# Reading a minibinder interface against an ACT domain

The target is an ACT domain-containing protein from Roseovarius, possibly a single domain of it: MEARFYCCDPLNTVSRVMDTARRMGLGFSTMSFDRTEDSLYVFDIVLSDPPEHLARNFIDRIANFVDLEPGQGA

The starting design is an 87-residue minibinder: HPPPKPEVETKVEPYSPEEPNKYELTFDVYADGKKVNFVKIIVSVDKGILEIDRLFVSIEGLPPEAQPAVVEKLEKDIDKRRKELLQ

Predicted starting complex, target first:
Amino acid sequence: MEARFYCCDPLNTVSRVMDTARRMGLGFSTMSFDRTEDSLYVFDIVLSDPPEHLARNFIDRIANFVDLEPGQGA
Amino acid sequence: HPPPKPEVETKVEPYSPEEPNKYELTFDVYADGKKVNFVKIIVSVDKGILEIDRLFVSIEGLPPEAQPAVVEKLEKDIDKRRKELLQ
């Protein structure tokens, strides 16, 4: 399973994503971050065969973390 | 008999002769002498500023219980090498 996000701080995001995956008992194979603009990164993650309900929950949690890294709340 | 601590082997190399301000940082993670994980970072250093151009993390069968120690070690080692490149 693959997912794509945007983030501003790749190293902090790696730490938070790995911690979230560990807490949920999920494995992943790879994470990659490619800079597209000044401080904006395209973040791709490949999950290692997750249960569907856990994968959805994980994606929702990651979306909140990485999307909030730019610091502009509503 | 203590649980093995992950060891991290670090390399810093010029990325390309045509891009002299770019460096490739490679962090190979070993447990019991076996490579279990690696991180590759492409950075650009300009005017005392280091920016990450690409970060890649591969976890090769790392047990979940070992992940926190590996992440902590990688964060410290990456931060150390970033500071060295800026000196």
């Amino acid at each position: 399973m693959e997912a794509r996000f945007y983030c501003c701080d790749p190293l902090n995001t790696v730490s938070r994503v790995m911690d979230t995956a560990r807490r949920m008992g999920l494995g992943f194979s790879t994470m990659s971050f490619d800079r597209t603009e000044d401080s904006l990164y395209v973040f791709d993650i490949v999950l290692s065969d997750p249960p569907e309900h856990l994968a959805r929950n994980f994606i929702d949690r990651i979306a909140n973390f990485v999307d909030l890294e730019p610091g502009q709340g509503a | 008999h203590p649980p093995p601590k992950p060891e991290v082997e670090t390399k810093v190399e010029p990325y390309s002769p045509e891009e002299p301000n770019k460096y490739e940082l490679t962090f190979d993670v070993y447990a019991d002498g076996k490579k279990v994980n690696f991180v590759k970072i492409i950075v650009s250093v300009d005017k005392g500023i280091l920016e990450i151009d690409r970060l890649f993390v591969s976890i090769e069968g790392l047990p979940p219980e070992a992940q926190p120690a590996v992440v902590e070690k990688l964060e410290k080692d990456i931060d150390k090498r970033r500071k060295e490149l800026l000196q």

The target site combines a strand edge, from Ser29 to Arg35, with a helical face bearing Pro10, Leu11, Val14, Ser15, Met18 and Arg22. Target Phe28 and Tyr41 add aromatic surface. The binder's fourth strand, including positions 51 to 59, pairs with that edge through backbone hydrogen bonds, while its helix lies against the helical face.

All structures and outcomes here are model predictions, and experiments might show something different. Each trial edits the parent sequence, meaning the best design so far, and is compared with it.

## 1. Leu55→Ser and Val57→Leu

Binder Leu55 rests against target Pro10, Val14 and Phe33, and binder Val57 against target Val14 and Met31. Both also pair with the target's backbone.

The variant is a far poorer predicted binder and is dropped. It finds no reliable bound position. Serine probably leaves a hydrophobic patch uncovered, though the larger leucine at 57 may contribute.

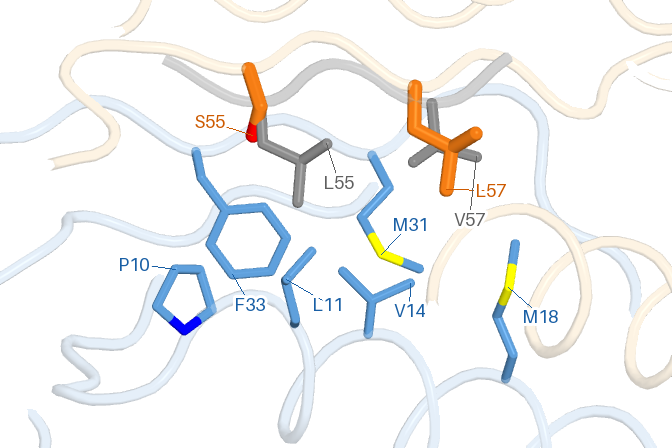
Leu55→Ser and Val57→Leu near target Val14, Met31 and Phe33, with old side chains gray, new ones orange and target residues blue. Only one of the repeated predictions is pictured each time, with dashes for its possible hydrogen bonds; the discussion ignores those that don't recur across predictions.

## 2. Asn37→Leu and Glu75→Thr

Asn37, on the binder's third strand, has no lasting target contact. Glu75, on its helix, hydrogen-bonds to target Ser15.

This pair gives a far better predicted binder and becomes the parent sequence. Neither new side chain touches the target steadily, so their own contacts do not explain the gain. Elsewhere, binder Leu55 now reaches target Leu11, and binder Gln67 lies against target Met18 and hydrogen-bonds to its backbone. One or both edits may help the binder settle differently.

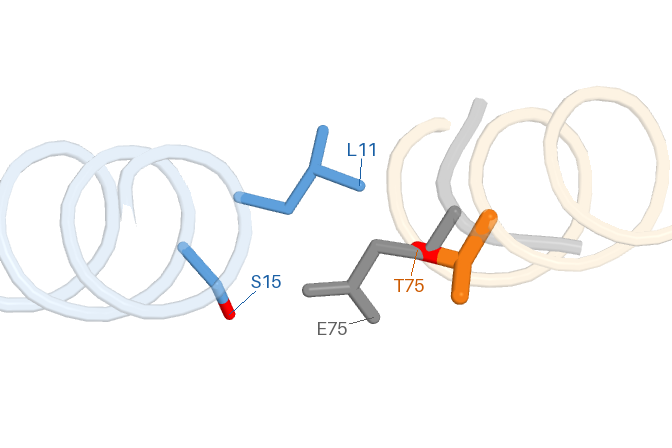
Glu75→Thr beside target Leu11 and Ser15.

## 3. Arg54→His and Val71→Glu

On the binder's pairing strand, Arg54 forms a salt bridge with target Asp34. On its helix, Val71 touches target Met18.

Predicted binding is about the same, so the parent sequence stays. The histidine hydrogen-bonds to target Asp34 and the Phe33 backbone, perhaps making up for the salt bridge. The glutamate still meets target Met18, presumably through the nonpolar stem of its side chain.

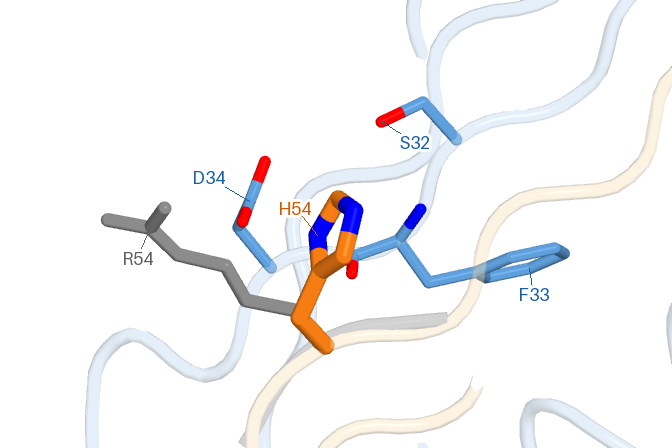
Arg54→His with target Ser32, Phe33 and Asp34.

## 4. Leu55→Ile and Gln67→Val

Binder Leu55 covers target Pro10, Leu11, Val14 and Phe33. Gln67, on the binder helix, contacts target Met18 and Arg22 and hydrogen-bonds to the Met18 backbone.

The result is a comparable predicted binder, and neither edit is kept. Isoleucine loses target Val14, and valine keeps both neighbors without the hydrogen bond. New contacts from binder Leu37 to target Met18 and binder Val71 to target Ser15 may offset these losses.

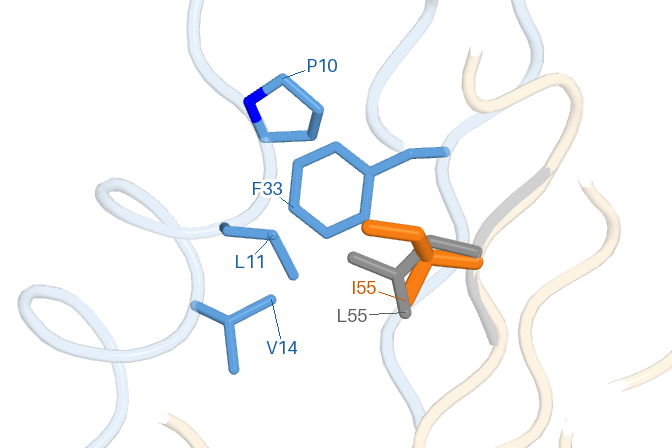
Leu55→Ile among target Pro10, Leu11, Val14 and Phe33.

## 5. Ile52→Glu and Val71→Tyr

Ile52, early in the binder's pairing strand, sits against target Pro10, Leu11 and Tyr41, and its backbone hydrogen-bonds to Arg35 and Tyr41. Binder Val71 meets target Met18.

Together the edits make a far poorer predicted binder, which is set aside. Glutamate retains only the backbone bond to target Tyr41, and the new tyrosine meets target Ser15 instead of Met18. Binder Arg54 gains contact with target Asp34. Charge beside a nonpolar patch, bulk at 71, or both could explain the decline.

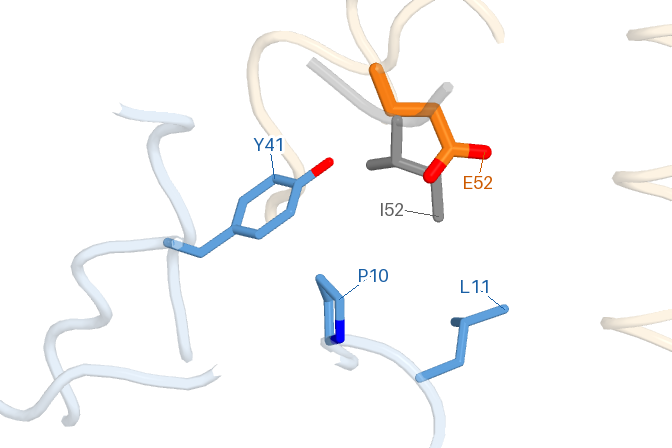
Ile52→Glu near target Pro10, Leu11 and Tyr41.

## 6. Ile78→Val and Arg82→Leu

Both positions lie late in the binder helix, where Ile78 leans on target Leu11 and Arg82 only grazes it.

The prediction hardly moves, and the parent sequence stands. Both new side chains just brush target Leu11, while binder Arg54 adds contact with target Asp34. Close packing at this end of the helix seems to matter little.

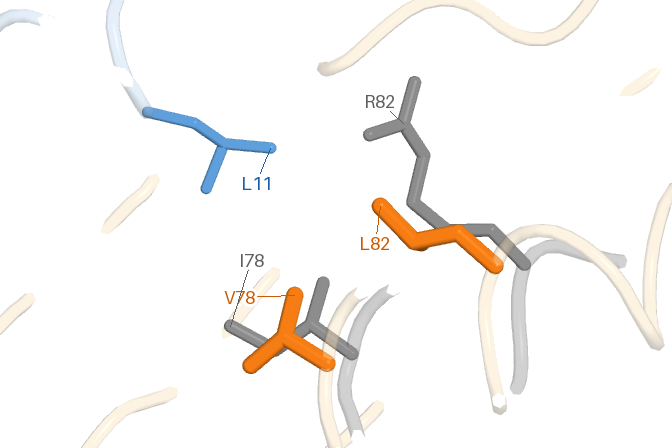
Ile78→Val and Arg82→Leu beside target Leu11.

## 7. Leu55→Val and Arg82→Pro

Binder Leu55 spans target Pro10, Leu11, Val14 and Phe33, whereas binder Arg82 skims target Leu11.

This is an equivalent predicted binder and is not carried forward. Valine keeps the strand pairing and all those neighbors but Val14. Proline makes no lasting contact, and binder Gln67 stops resting against target Met18. A smaller hydrophobic residue appears adequate at 55, and proline, usually disruptive in a helix, may be tolerated because the chain ends soon afterward.

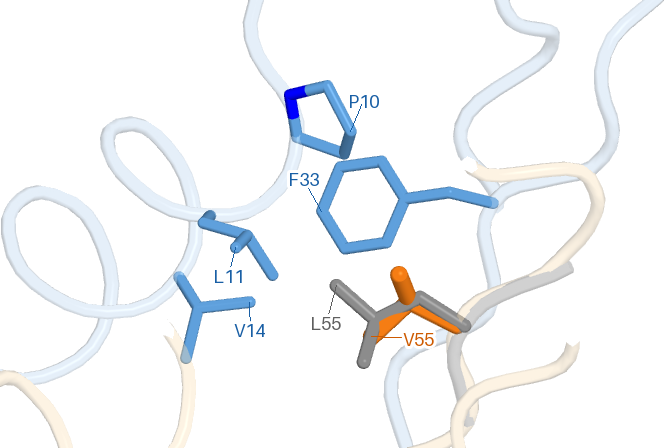
Leu55→Val with target Pro10, Leu11, Val14 and Phe33.

## 8. Asp53→His, Arg54→Pro and Phe56→Asp

Along the binder strand, Asp53 makes both a backbone hydrogen bond and a salt bridge with target Arg35. Binder Arg54 bridges to target Asp34, and binder Phe56 touches target Thr30.

The variant is a far poorer predicted binder and is discarded. No dependable docking emerges. Proline lacks an amide hydrogen and fits strands badly, so it may distort the pairing. However, both salt-bridging side chains and an aromatic ring also go, so the cause is not isolated.

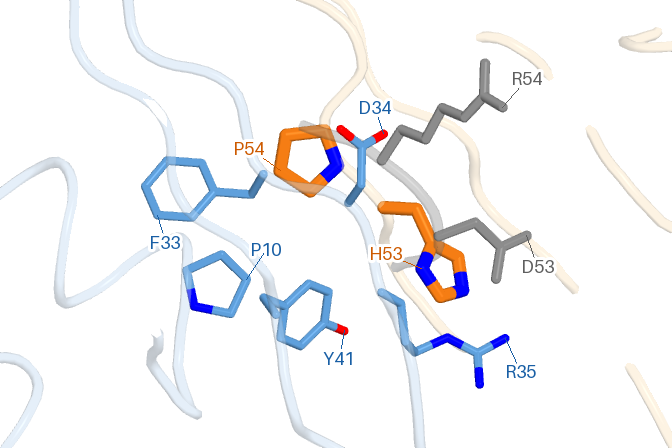
Asp53→His and Arg54→Pro, laid onto the parent sequence's pose, near target Phe33, Asp34 and Arg35.

## 9. Ile52→Tyr, Leu55→Tyr and Pro64→Asp

Binder Ile52 and Leu55 share the nonpolar surface around target Pro10 and Leu11. Pro64, early in the binder helix, meets target Arg22.

A far poorer predicted binder results, leaving the parent sequence in place. The complex has no well-defined arrangement. Two tyrosines may overfill a space suited to aliphatic side chains, though the effect of the aspartate cannot be separated out.

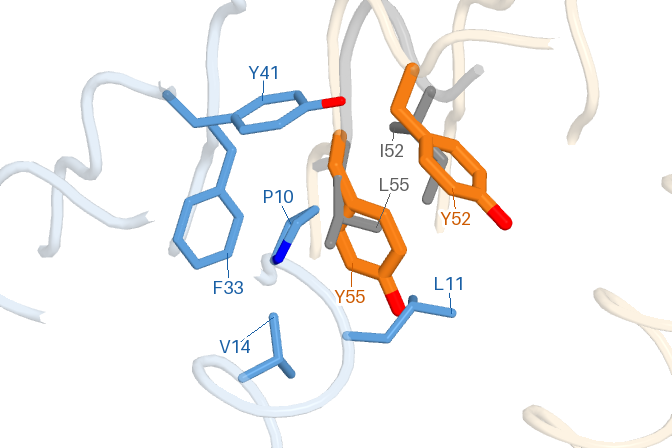
Leu55→Tyr and Ile52→Tyr with target Pro10, Leu11, Phe33 and Tyr41.

## 10. Asp53→His and Val57→Ser

Binder Asp53 holds target Arg35 through backbone and charge. Binder Val57 contacts target Val14 and Met31 and pairs with the Met31 backbone.

These edits yield a far poorer predicted binder and are dropped. The binder cannot be placed reliably. Either replacement could in principle keep its backbone bonds, which suggests that the lost salt bridge, the lost hydrophobic cover, or both support the pairing.

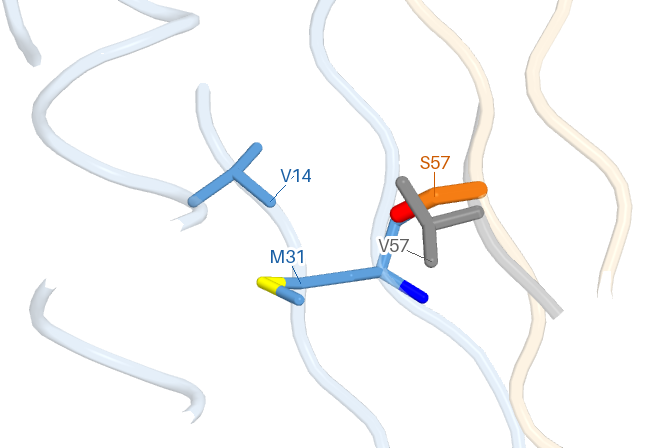
Val57→Ser beside target Val14 and Met31.

## 11. Leu55→Ile, Val57→Ile and Ser58→Lys

Binder Leu55 and Val57 face the hydrophobic surface around target Val14. Their strand neighbor Ser58 lightly touches target Ser29 and Thr30.

Predicted binding is essentially unchanged, and the parent sequence remains. Binder Ile55 loses target Val14, but Ile57 preserves the valine's contacts, and both keep their backbone pairing. The lysine lies against target Thr30. Isoleucine probably fits because it is nonpolar and, being β-branched, favors strands.

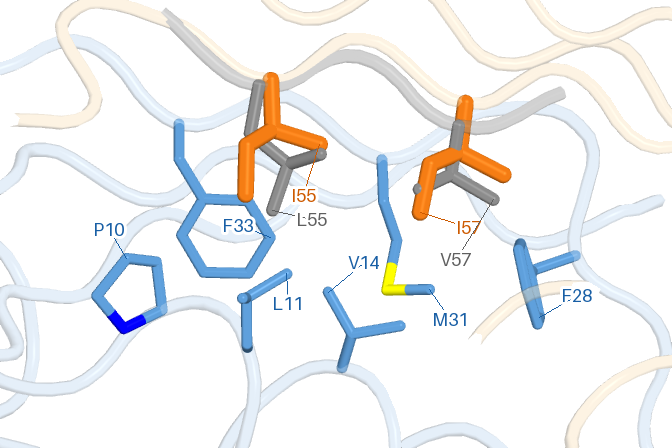
Leu55→Ile and Val57→Ile among target Leu11, Val14, Met31 and Phe33.

## 12. Ile52→Trp, Phe56→Gln and Ile59→Met

Binder Ile52 contacts target Pro10, Leu11 and Tyr41, and binder Phe56 meets target Thr30. At the strand's far end, binder Ile59 touches target Phe28 and pairs with Ser29.

This combination is a poorer predicted binder and is not kept. Tryptophan loses target Pro10 and the backbone bond to Arg35, while glutamine only skims target Met31 and Ser32. Methionine preserves the contacts at 59. The losses at 52 and 56 plausibly outweigh added contacts from binder Arg54 to target Asp34 and binder Val57 to target Phe28.

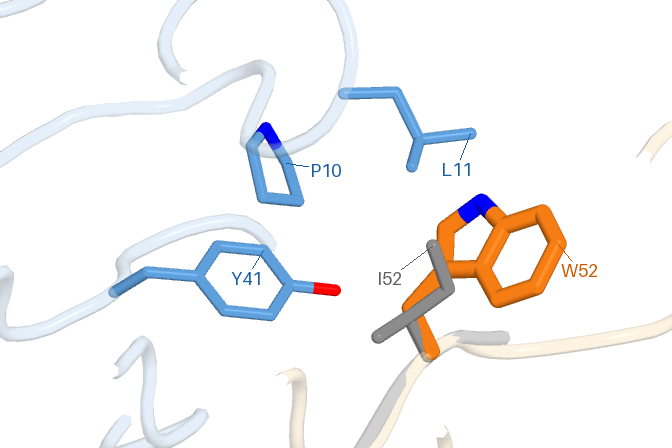
Ile52→Trp near target Pro10, Leu11 and Tyr41.

## 13. Ser58→Gln, Gln67→Val and Val71→Ile

Binder Ser58 grazes target Ser29 and Thr30. Binder Gln67 and Val71 both meet target Met18, with the glutamine also bonding to its backbone and touching target Arg22.

The variant is neither a better nor a poorer predicted binder, so the parent sequence continues. The new glutamine contacts target Thr30, valine retains target Met18 and Arg22, and isoleucine spans target Ser15 and Met18. Nonpolar contact apparently can stand in for the hydrogen bond at 67.

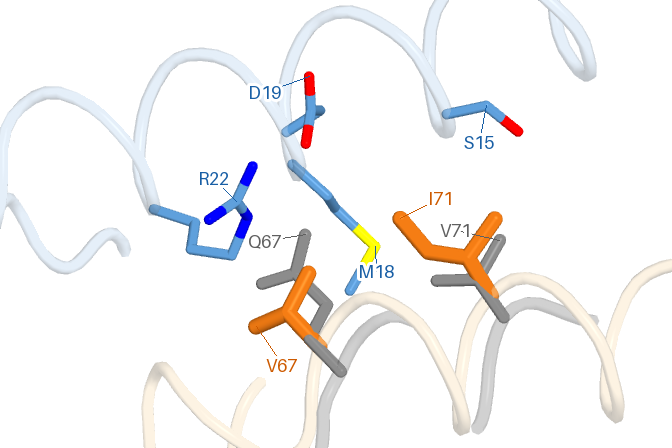
Gln67→Val and Val71→Ile with target Ser15, Met18, Asp19 and Arg22.

## 14. Leu55→Val, Val57→Asn and Leu62→Met

Binder Leu55 and Val57 cover target Val14 and pair with target Phe33 and Met31, respectively. Leu62, in a binder loop, brushes target Met18.

The outcome is a far poorer predicted binder, and the edits are dropped. No bound arrangement is well supported. Since valine at 55 is tolerated in trial 7, suspicion falls on the polar asparagine facing a hydrophobic surface, although the methionine or the combination could matter.

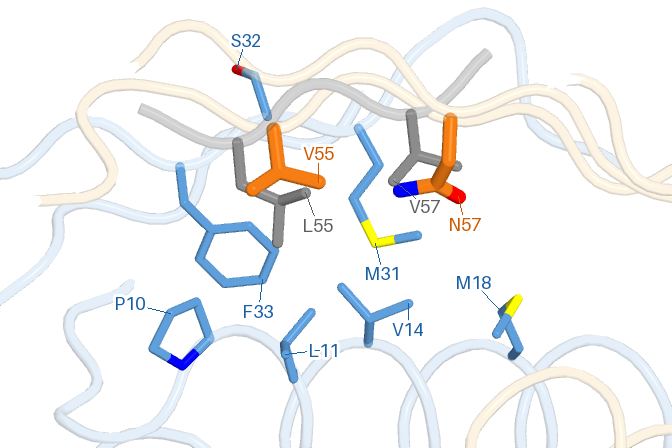
Leu55→Val and Val57→Asn near target Val14, Met18, Met31 and Phe33.

## 15. Arg54→Met, Ile59→Asn and Thr75→Tyr

Binder Arg54 forms the salt bridge to target Asp34. Binder Ile59 touches target Phe28 and pairs with Ser29, while binder Thr75 has no steady partner.

This variant is a better predicted binder and becomes the parent sequence. Tyrosine lies against target Leu11 and Ser15 and hydrogen-bonds to their backbones. Asparagine keeps the pairing, touches target Phe28 and Ser29, and adds a hydrogen bond to the Phe28 backbone. Methionine only grazes target Phe33 and Asp34.

Binder Leu37 also gains target Met18, and binder Val57 gains target Phe28. The added bonds and packing likely outweigh the lost salt bridge, but no single edit can be credited.

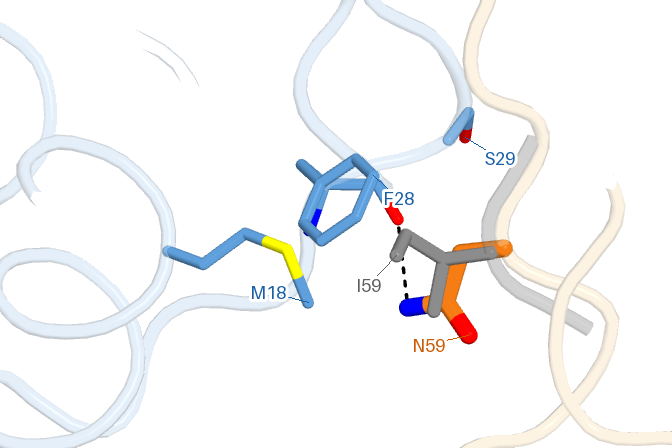
Ile59→Asn with target Met18, Phe28 and Ser29.

## 16. Asp53→Glu and Phe56→Leu

Binder Asp53 makes its backbone bond and salt bridge with target Arg35, and binder Phe56 rests on target Thr30.

Predicted binding stays level, and neither edit is adopted. Glutamate preserves both interactions, while leucine just reaches target Met31 and Ser32. Target Arg35 loses its salt bridge with binder Glu51 and its bond to the binder Ile52 backbone, and binder Leu55 loses target Val14. Retaining the acid at 53 may help the interface absorb these losses.

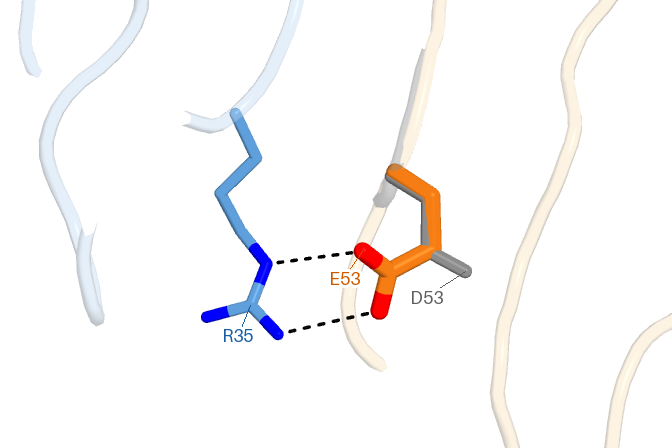
Asp53→Glu beside target Arg35.

## 17. Glu51→Asp, Ile52→Ala and Val57→Ile

On the binder strand, Glu51 forms a salt bridge with target Arg35. Binder Ile52 covers target Pro10, Leu11 and Tyr41, and binder Val57 meets target Val14 and Phe28.

The variant is a similar predicted binder, so the parent sequence holds. Aspartate scarcely reaches target Arg35, alanine keeps only the backbone bond to target Tyr41, and isoleucine preserves the contacts at 57. Binder Leu37 loses target Met18, and binder Leu55 loses target Pro10 and Val14. The contacts do not explain why so much loss costs so little.

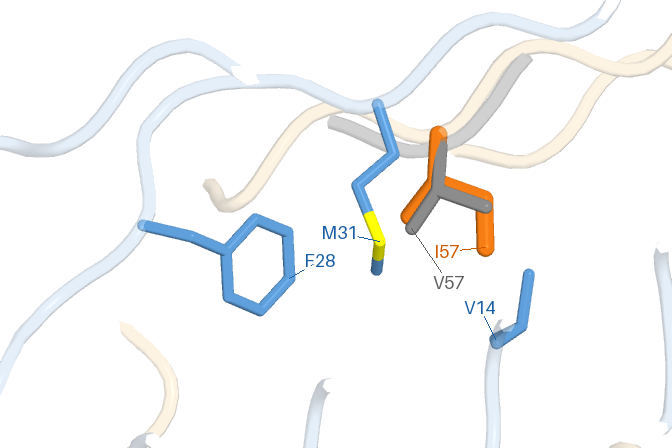
Val57→Ile among target Val14, Phe28 and Met31.

## 18. Leu55→Gln, Gln67→Lys and Ile78→Val

Binder Leu55 sits among target Pro10, Leu11, Val14 and Phe33. On the binder helix, Gln67 engages target Met18 and Arg22, and Ile78 touches target Leu11.

These edits produce a far poorer predicted binder and are discarded. The binder docks differently, with the new glutamine brushing target Ser29 and Thr30, lysine skimming target Met18 and Arg22, and valine lacking a steady contact. Valine at 78 is tolerated in trial 6, so polarity at 55 is the likelier cause, possibly together with the lysine.

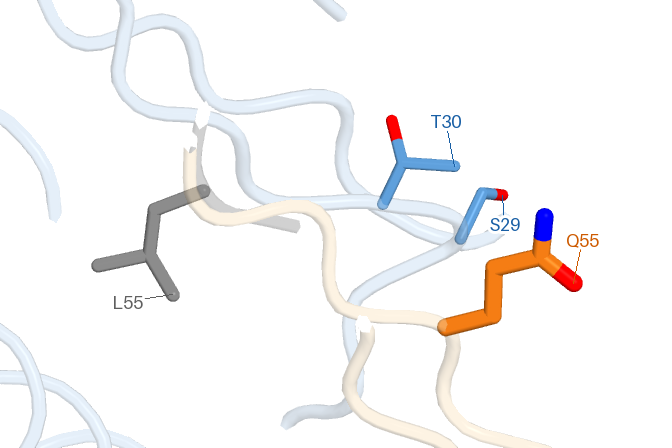
Leu55→Gln, with the old binder laid onto the new pose, near target Ser29 and Thr30.

## The final design

The best design overall comes from trial 15: HPPPKPEVETKVEPYSPEEPNKYELTFDVYADGKKVLFVKIIVSVDKGILEIDMLFVSNEGLPPEAQPAVVEKLYKDIDKRRKELLQ

It differs from the start by Asn37→Leu, Arg54→Met, Ile59→Asn and Glu75→Tyr. It is a far better predicted binder than the starting design, with a well-defined modelled interface.

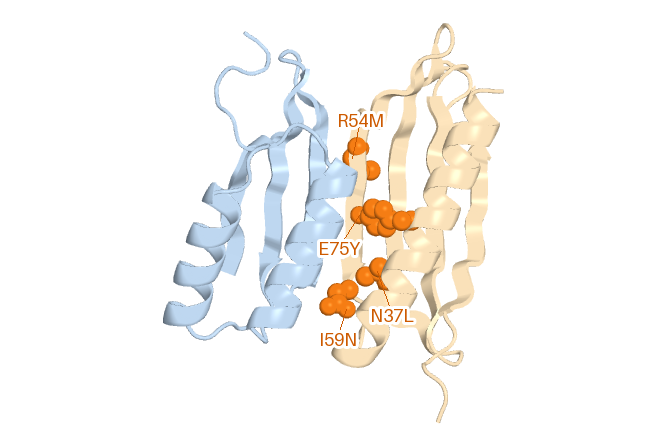
The whole final complex, with the target pale blue, the binder pale orange and side chains that differ from the start as orange spheres.

## What this target wants from a binder

The predictions favor a strand whose backbone pairs with target Arg35, Phe33, Met31 and Ser29 through binder positions 53, 55, 57 and 59. Its center needs moderately sized aliphatic side chains: leucine, isoleucine or valine at 55, and valine or isoleucine at 57. Either acid serves at 53, opposite target Arg35. Isoleucine at 52 covers target Pro10, Leu11 and Tyr41, though alanine is tolerated.

Around this core, the favored design places Leu37, Gln67 and Val71 against target Met18, and uses Asn59 and Tyr75 to reach the target's backbone. The edits at 37, 59 and 75 are supported only in combinations. Binder positions 58, 78 and 82 are permissive, and the salt bridges from 51 and 54 appear dispensable.

The predictions argue most consistently against polar side chains at 55 or 57, since every such variant is a far poorer predicted binder. With less certainty, because the edits come in groups, they also disfavor proline within the pairing strand, histidine at 53, glutamate or large aromatics at 52, and tyrosine at 71.